Q: The target is a MoaF-like domain-containing protein from Amycolatopsis: MNDFPLTGQIWRIDYGEIAFEHDYRVPGKLSFVLPTDGSTMTVDLAVTKLRDNLYLLRFEDGGYASMVAIEDLAANTVNTTMFVHHDSSMMNFTGKISRVDA

The starting binder is a nanobody, numbered sequentially along its chain: DVQLVESGGGLVQAGGSLGLSCAASGTTISGNDMGWYRQAPGKQREMVATSPKYGFNKYADSAKGRFTISRDNAKNTVYLQMNSLKPEDTAVYYCNYYYVRTRDDYGDYWGQGTQVTVSS

Predicted starting complex, target first:
């Protein structure tokens, strides 16, 4: 995981009716609480720097879904696509991001 | 040994409301996909509402604004509240449960269905 500036931090990802806290404190990992059962998910996180302040994040919930998110750190926004494997649905969410451990 | 038992169907006048329940046994619904589907005579089964693992509930266009899917994980039960019912909502309603633990450990389960009949 190269040059992801949010590594070591905790951020709120607010899509409106649903929000997550992304825990980046373990390098190369992403942890968050699943809202439907309160369990903690920890997944591998792949990050690509697209340009200054713009990052592509990729992670999977193994066998269930793949997520691709674009985080714009200048605008504090996120655009996330979730592909659910078993029904081939693709859902897109846009939201705002903010640091919670500041 | 996974079982899904729907209840709450019946006869209702147009404009009325019904609440459906689906009680699960042999598994837990927490952290898994749940949904309601319906099938009218001579038609294909169609999605009505889903409550996916991550939230972000989805509704068929015909159900939006009228139907609400919800869960009670403590009771291992998923619900469908149906308001402003129309005769075209007449169908057998099926509860669906889909889980994925790994790429090779997944399952798709259906209940027996509950009849909803909406009279003019």
């Amino acid at each position: 995981m190269n040059d992801f500036p949010l590594t070591g931090q905790i951020w709120r990802i607010d899509y409106g009716e649903i929000a997550f806290e992304h825990d980046y404190r373990v390098p190369g990992k992403l942890s968050f609480v699943l809202p439907t059962d309160g369990s903690t998910m920890t997944v591998d996180l792949a990050v690509t720097k697209l340009r200054d302040n713009l990052y592509l994040l990729r992670f999977e919930d193994g066998g269930y879904a793949s997520m691709v998110a674009i985080e714009d750190l200048a605008a504090n926004t996120v655009n996330t696509t979730m592909f659910v494997h078993h029904d081939s649905s693709m859902m897109n969410f846009t939201g705002k991001i903010s640091r919670v451990d500041a | 040994d996974v079982q899904l038992v729907e209840s709450g169907g019946g006869l209702v006048q147009a404009g009325g409301s019904l609440g459906l329940s689906c009680a699960a046994s042999g598994t837990t619904i927490s952290g898994n996909d749940m949904g309601w589907y319906r099938q009218a005579p001579g038609k294909q089964r169609e999605m009505v509402a889903t409550s996916p693992k991550y939230g972000f509930n989805k509704y068929a266009d015909s159900a939006k604004g009228r139907f609400t899917i919800s869960r009670d994980n403590a009771k291992n039960t998923v619900y469908l509240q149906m308001n402003s019912l129309k005769p075209e909502d007449t169908a057998v309603y099926y509860c669906n449960y889909y889980y994925v633990r790994t790429r090779d450990d997944y399952g798709d389960y259906w209940g027996q269905g509950t009849q909803v009949t909406v009279s003019s």

Where do they meet?

A: On target strands bearing F20, L34, Y64, M82, V84, M91 and F93, a largely hydrophobic surface with acidic D61 beside it. Target loops add T36, D37, H86 and D87. The nanobody's CDR2 covers the strands, flanked by CDR1 and CDR3. All structures and changes in binding described here are computed, not measured.

Q: The first round is G31T/Y98F. Binder G31, in CDR1, grazes target T36 and D37, and Y98, in CDR3, rests against target H86. Does predicted binding get worse or better?

A: Worse, the prediction says. T31 meets D37 and F98 still meets H86, so the contacts offer no clear explanation.

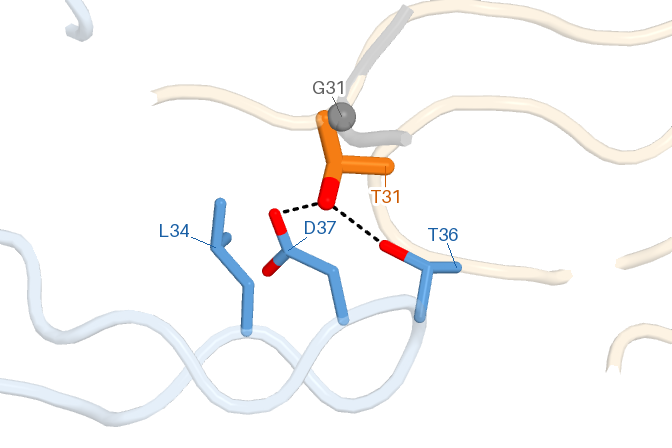
G31T near target L34, T36 and D37, with the old side chain gray, the new one orange and target residues blue. Throughout, dashed lines are the polar contacts of just the one model drawn; the description keeps to bonds found in a majority of the models.

Q: Next is Y54G/R103L. Y54, in CDR2, lies among target F20, F32, L34, Y64 and M82 and hydrogen-bonds to D61. R103, in CDR3, forms a salt bridge with target E60. Briefly, the effect on binding?

A: It is predicted to impair it greatly, and no reliable pose emerges. Losing a well-enclosed ring and a charge pair together may remove too much support.

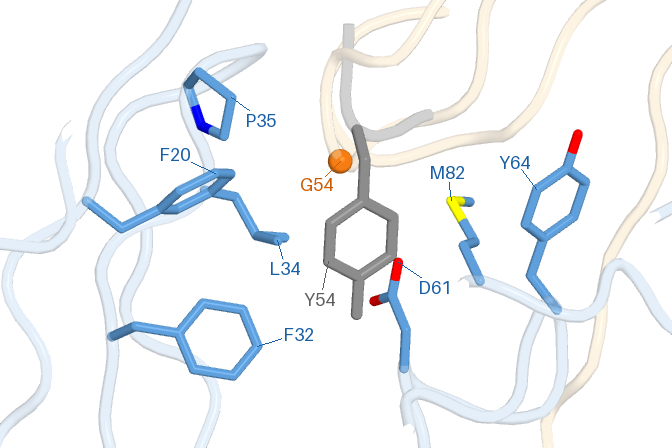
Y54G amid target F20, L34, D61, Y64 and M82.

Q: In CDR2, K53 touches target L34 and Y64, forms a salt bridge with D61, and hydrogen-bonds through its backbone to T36 and Y64. F56 contacts target Y15, I18, F20 and F93. Is K53Y/F56L predicted to be affinity-enhancing, reducing or neutral?

A: Strongly affinity-reducing, as modelled, with no dependable placement of the binder. Tyrosine lacks lysine's charge, and leucine offers less surface than phenylalanine. Either could matter.

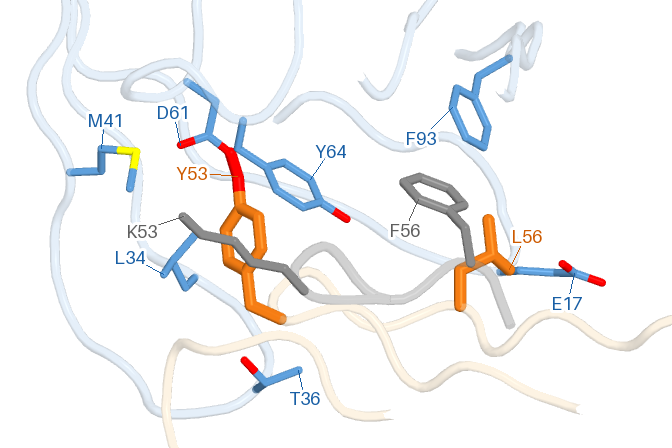
K53Y and F56L with target L34, D61, Y64 and F93.

Q: S30, in CDR1, leans on target D37, and Y98 on H86. What's the verdict on S30N/Y98M?

A: Neutral, with predicted binding about unchanged. Both replacements keep their partners, suggesting some tolerance at these positions. New hydrogen bonds from binder G31 to target D37 and from R103 to target H85 bring no evident benefit.

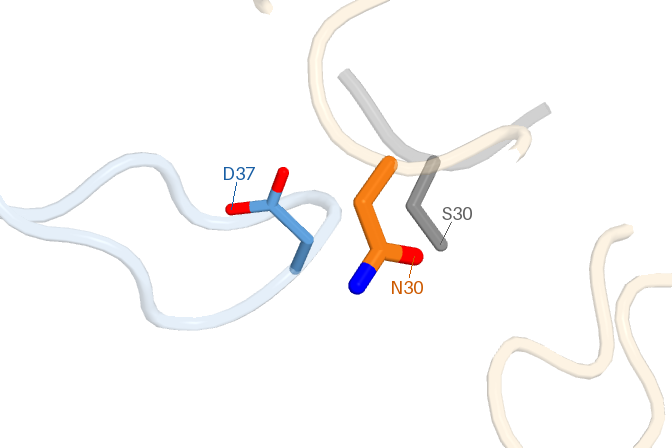
S30N beside target D37.

Q: K53R/Y54T alters the lysine paired with target D61 and the tyrosine among the hydrophobic strands. Is it predicted to be the better binder?

A: No, predicted far worse. R53 keeps the salt bridge, but T54 only skims the surface, and binder D33 loses its hydrogen bond to target Y64. In this setting, nothing seems to make up for the missing ring.

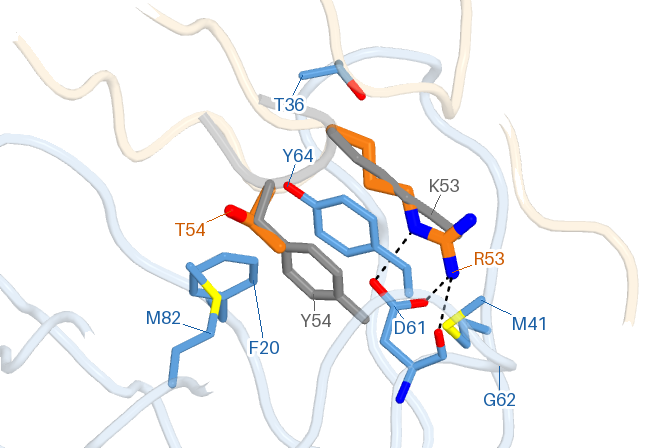
Y54T and K53R near target F20, D61, Y64 and M82.

Q: K53Y/Y98R replaces the partners of target D61 and H86. Is weaker binding predicted than with the best design so far?

A: Yes, much weaker binding is predicted, and the pose is uncertain. Both K53Y variants have fared badly, which casts suspicion on that substitution without isolating it.

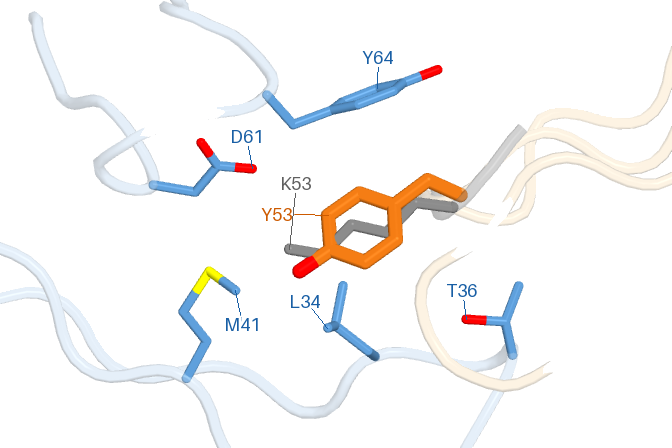
K53Y near target L34, T36, D61 and Y64.

Q: K53F/Y98L changes those same neighbours of D61 and H86. Does modelled binding get worse or better?

A: Worse, in the model. F53 contacts target L34, M41 and Y64 but cannot pair with D61. L98 stays against H86, while binder D33 loses its hydrogen bond there. Hydrophobic contact apparently does not replace the polar interactions.

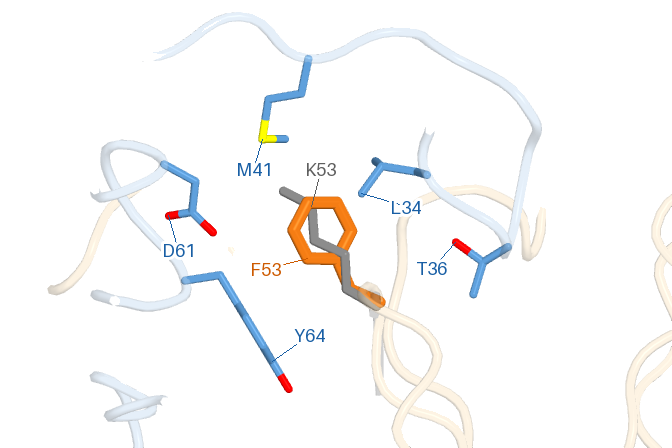
K53F among target L34, M41, D61 and Y64.

Q: With K53H/R101L, D61's partner changes again, along with a CDR3 arginine that brushes target G62. Briefly, what happens to binding?

A: The prediction is that it suffers. H53 hydrogen-bonds to D61, L101 has no lasting contact, and D33 again loses its bond to H86. Histidine is shorter and usually uncharged, so it may be a poor stand-in for lysine.

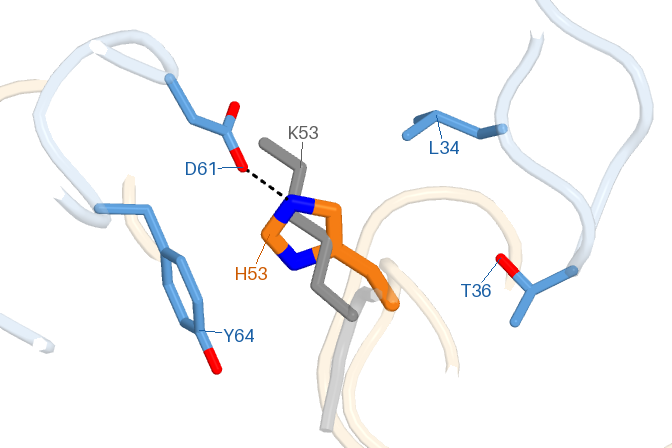
K53H near target L34, T36, D61 and Y64.

Q: K53 and Y54 both touch target L34, D61 and Y64. How would you categorise K53L/Y54M?

A: As sharply affinity-reducing in the prediction, with no trustworthy pose. Neither new side chain offers D61 a good polar partner, and enclosing a carboxylate in hydrophobic groups is generally costly.

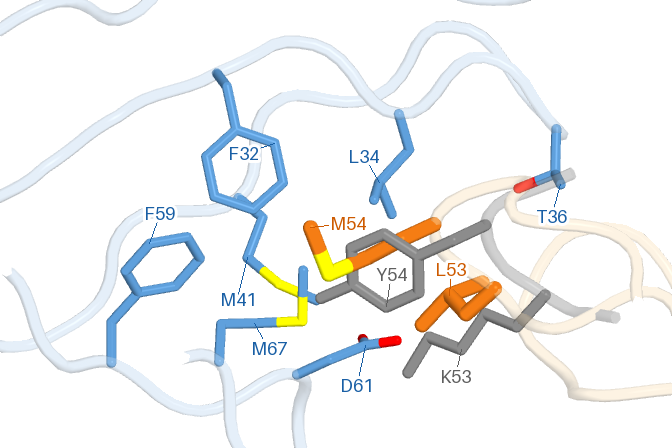
Y54M and K53L near target F32, L34, M41 and D61.

Q: Y54's hydroxyl bonds to D61, and V100, in CDR3, sits against target G63 and Y64. The verdict on Y54F/V100Q?

A: Neutral, with comparable computed binding. F54 remains among the hydrophobic residues, now including target M41 and M67, and Q100 keeps valine's partners. The hydroxyl looks dispensable here. The starting design is still the best so far.

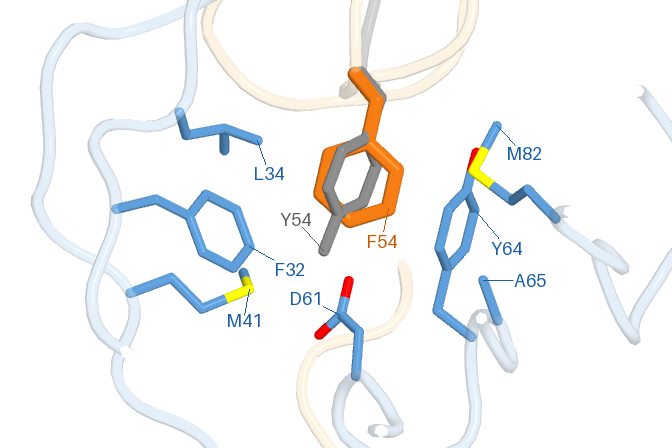
Y54F among target F32, L34, D61, Y64 and M82.

Q: P52, in CDR2, lies only lightly against target T36 and Y64, while K53 pairs with D61. Is P52L/K53R predicted to bind better?

A: Yes, predicted better, and both substitutions are carried forward. L52 reaches target M91, R53 preserves the salt bridge, and G31's backbone now hydrogen-bonds to T36. The likely benefit is added hydrophobic contact with the charge retained, though the two effects can't be separated.

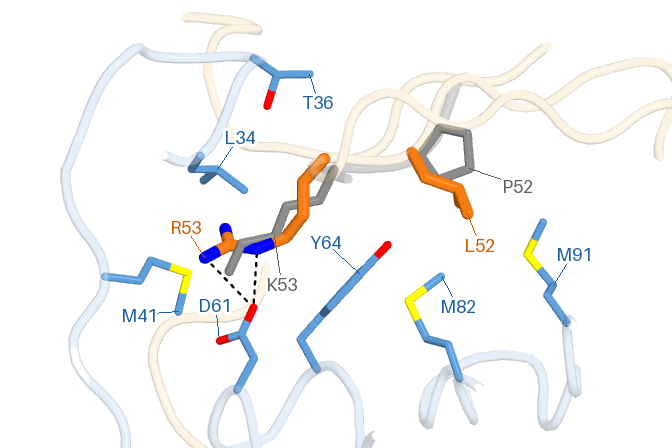
K53R and P52L with target T36, D61, Y64 and M91.

Q: On that design, S30 touches target D37 and L52 touches M91. Is S30I/L52M predicted to bind less well?

A: No, comparable binding is predicted, so neither is kept. I30 stays by D37, and M52 reaches both M82 and M91. The loss of G31's hydrogen bonds to T36 may offset that wider reach.

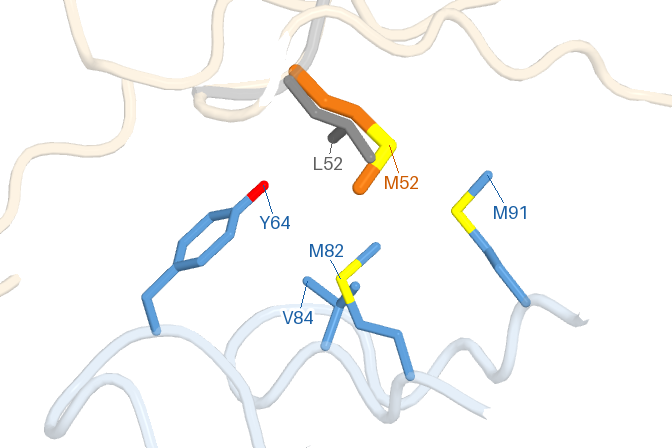
L52M near target Y64, M82, V84 and M91.

Q: Now D33I/R53L. D33, in CDR1, hydrogen-bonds to target Y64 and H86, and R53 holds D61 and T36. Worse or better?

A: Far worse, by prediction. Both new residues merely rest against Y64, and binder residues 30 and 31 lose their contacts with D37 and T36. Stripping out polar anchors probably loosens the whole arrangement.

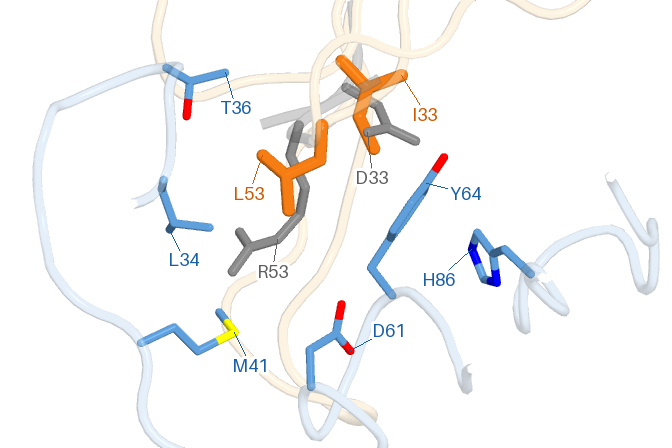
R53L and D33I with target T36, D61, Y64 and H86.

Q: Y54 still lies among target F32, L34, Y64, M67 and M82 and bonds to D61, and V100 touches G63 and Y64. Briefly, Y54T/V100F and binding?

A: It improves predicted binding and becomes the best design so far. T54 touches Y64 and M82, and F100 covers G63 and Y64. Y54T was part of a large loss earlier, so context seems to matter. Perhaps L52 and the broad F100 ring now compensate, but the contacts don't establish that.

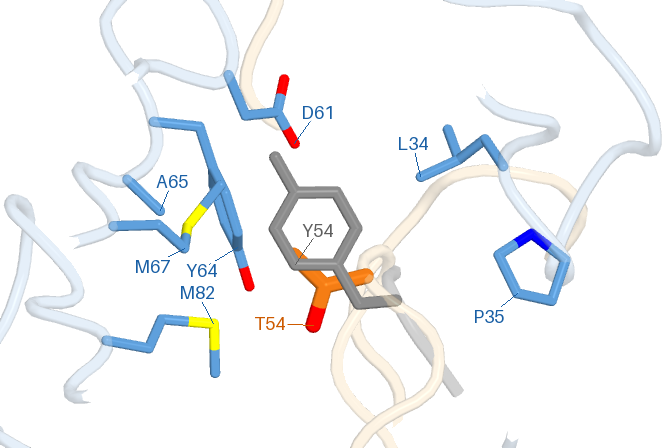
Y54T near target L34, D61, Y64 and M82.

Q: R53 pairs with target D61, and F100 lies over G63 and Y64. Which category fits R53Y/F100V?

A: Affinity-reducing, by a large predicted margin. Y53 hydrogen-bonds to D61 but supplies no charge, V100 touches only G63, and T54 loses Y64 and M82. Both the salt bridge and the ring may have been supporting this design.

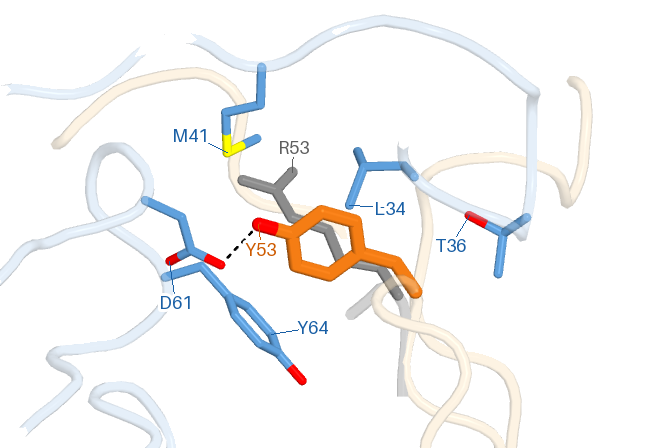
R53Y among target L34, M41, D61 and Y64.

Q: G31's backbone bonds to target T36, and L52 contacts M91. What's the verdict on G31N/L52V?

A: Unfavourable, with much weaker modelled binding. N31 meets D37 instead of bonding to T36, and binder framework residue R71 also loses T36. The shorter V52 touches Y64 and M91. Both variants replacing G31 have lost ground, so glycine may let this loop approach the target closely.

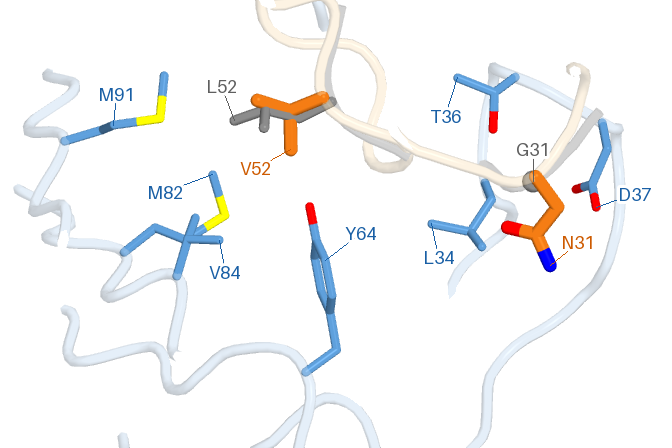
L52V and G31N near target T36, D37, Y64 and M91.

Q: S30G/L52F changes the serine against target D37 and the leucine against M91. Is it predicted to be the better binder?

A: Yes, predicted better, and both are carried forward. F52 spans target M82, V84 and M91, while G30 hardly meets the target. Binder K58 trades its salt bridge with target D87 for contact with S89. An aromatic ring filling the hydrophobic patch is a plausible reason, though glycine may contribute.

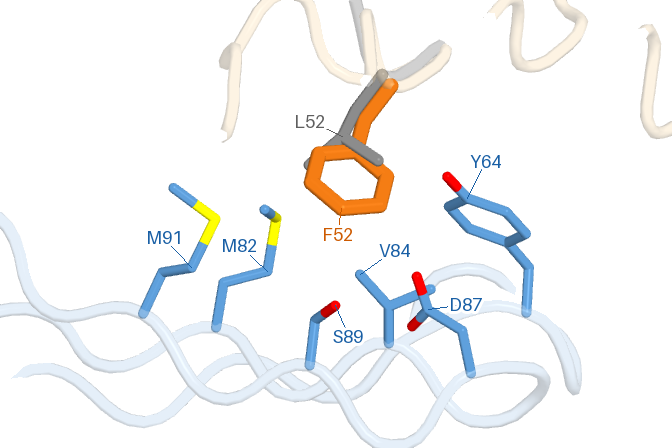
L52F against target M82, V84 and M91.

Q: G55, in CDR2, just skirts target I18, P35 and T36, and F100 covers G63 and Y64. Is weaker binding predicted for G55N/F100T?

A: Yes, weaker binding is predicted. N55 meets T36 and T100 keeps G63 and Y64, but F52 and T54 both lose M82. The added side chain may displace CDR2, or threonine may cover Y64 less well.

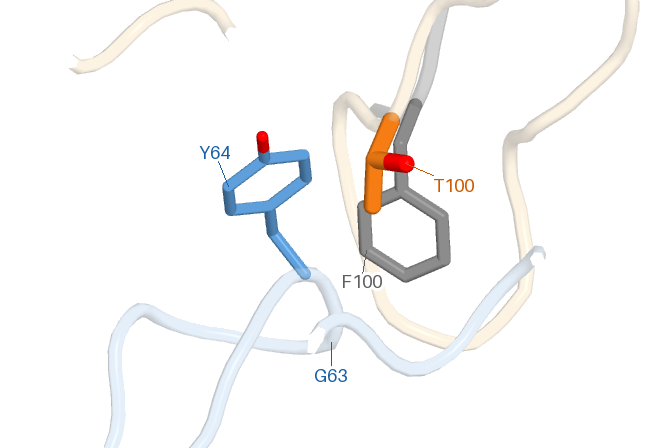
F100T beside target G63 and Y64.

Q: Which design is best overall?

A: The one carrying S30G/P52F/K53R/Y54T/V100F relative to the start. It has a confidently modelled interface and far better predicted binding.

Its sequence is: DVQLVESGGGLVQAGGSLGLSCAASGTTIGGNDMGWYRQAPGKQREMVATSFRTGFNKYADSAKGRFTISRDNAKNTVYLQMNSLKPEDTAVYYCNYYYFRTRDDYGDYWGQGTQVTVSS

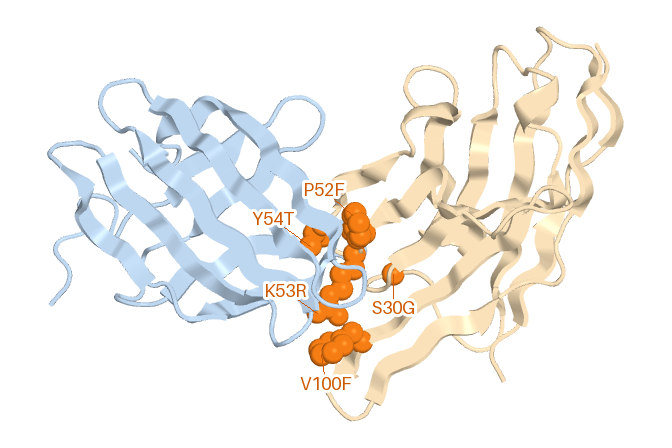
The final complex, with the target pale blue, the binder pale orange and side chains differing from the start as orange spheres.

Q: What does this target want from a binder?

A: The predictions favor a long, positively charged side chain at binder position 53, facing target D61. They favor a large hydrophobic residue at 52, with phenylalanine covering M82, V84 and M91, and an aromatic ring at 100 over G63 and Y64. Position 54 accepts either tyrosine or phenylalanine in the starting setting, whereas threonine fared well only alongside a larger residue at 52 and F100.

The best design also retains G31 by target T36, D33 bonding to Y64 and H86, and F56 against Y15, I18, F20 and F93. Position 30 appears tolerant. The changes to avoid are uncharged residues at 53, side chains at 31, and shrinking 52 or 100. Because substitutions came in pairs, each preference remains an inference.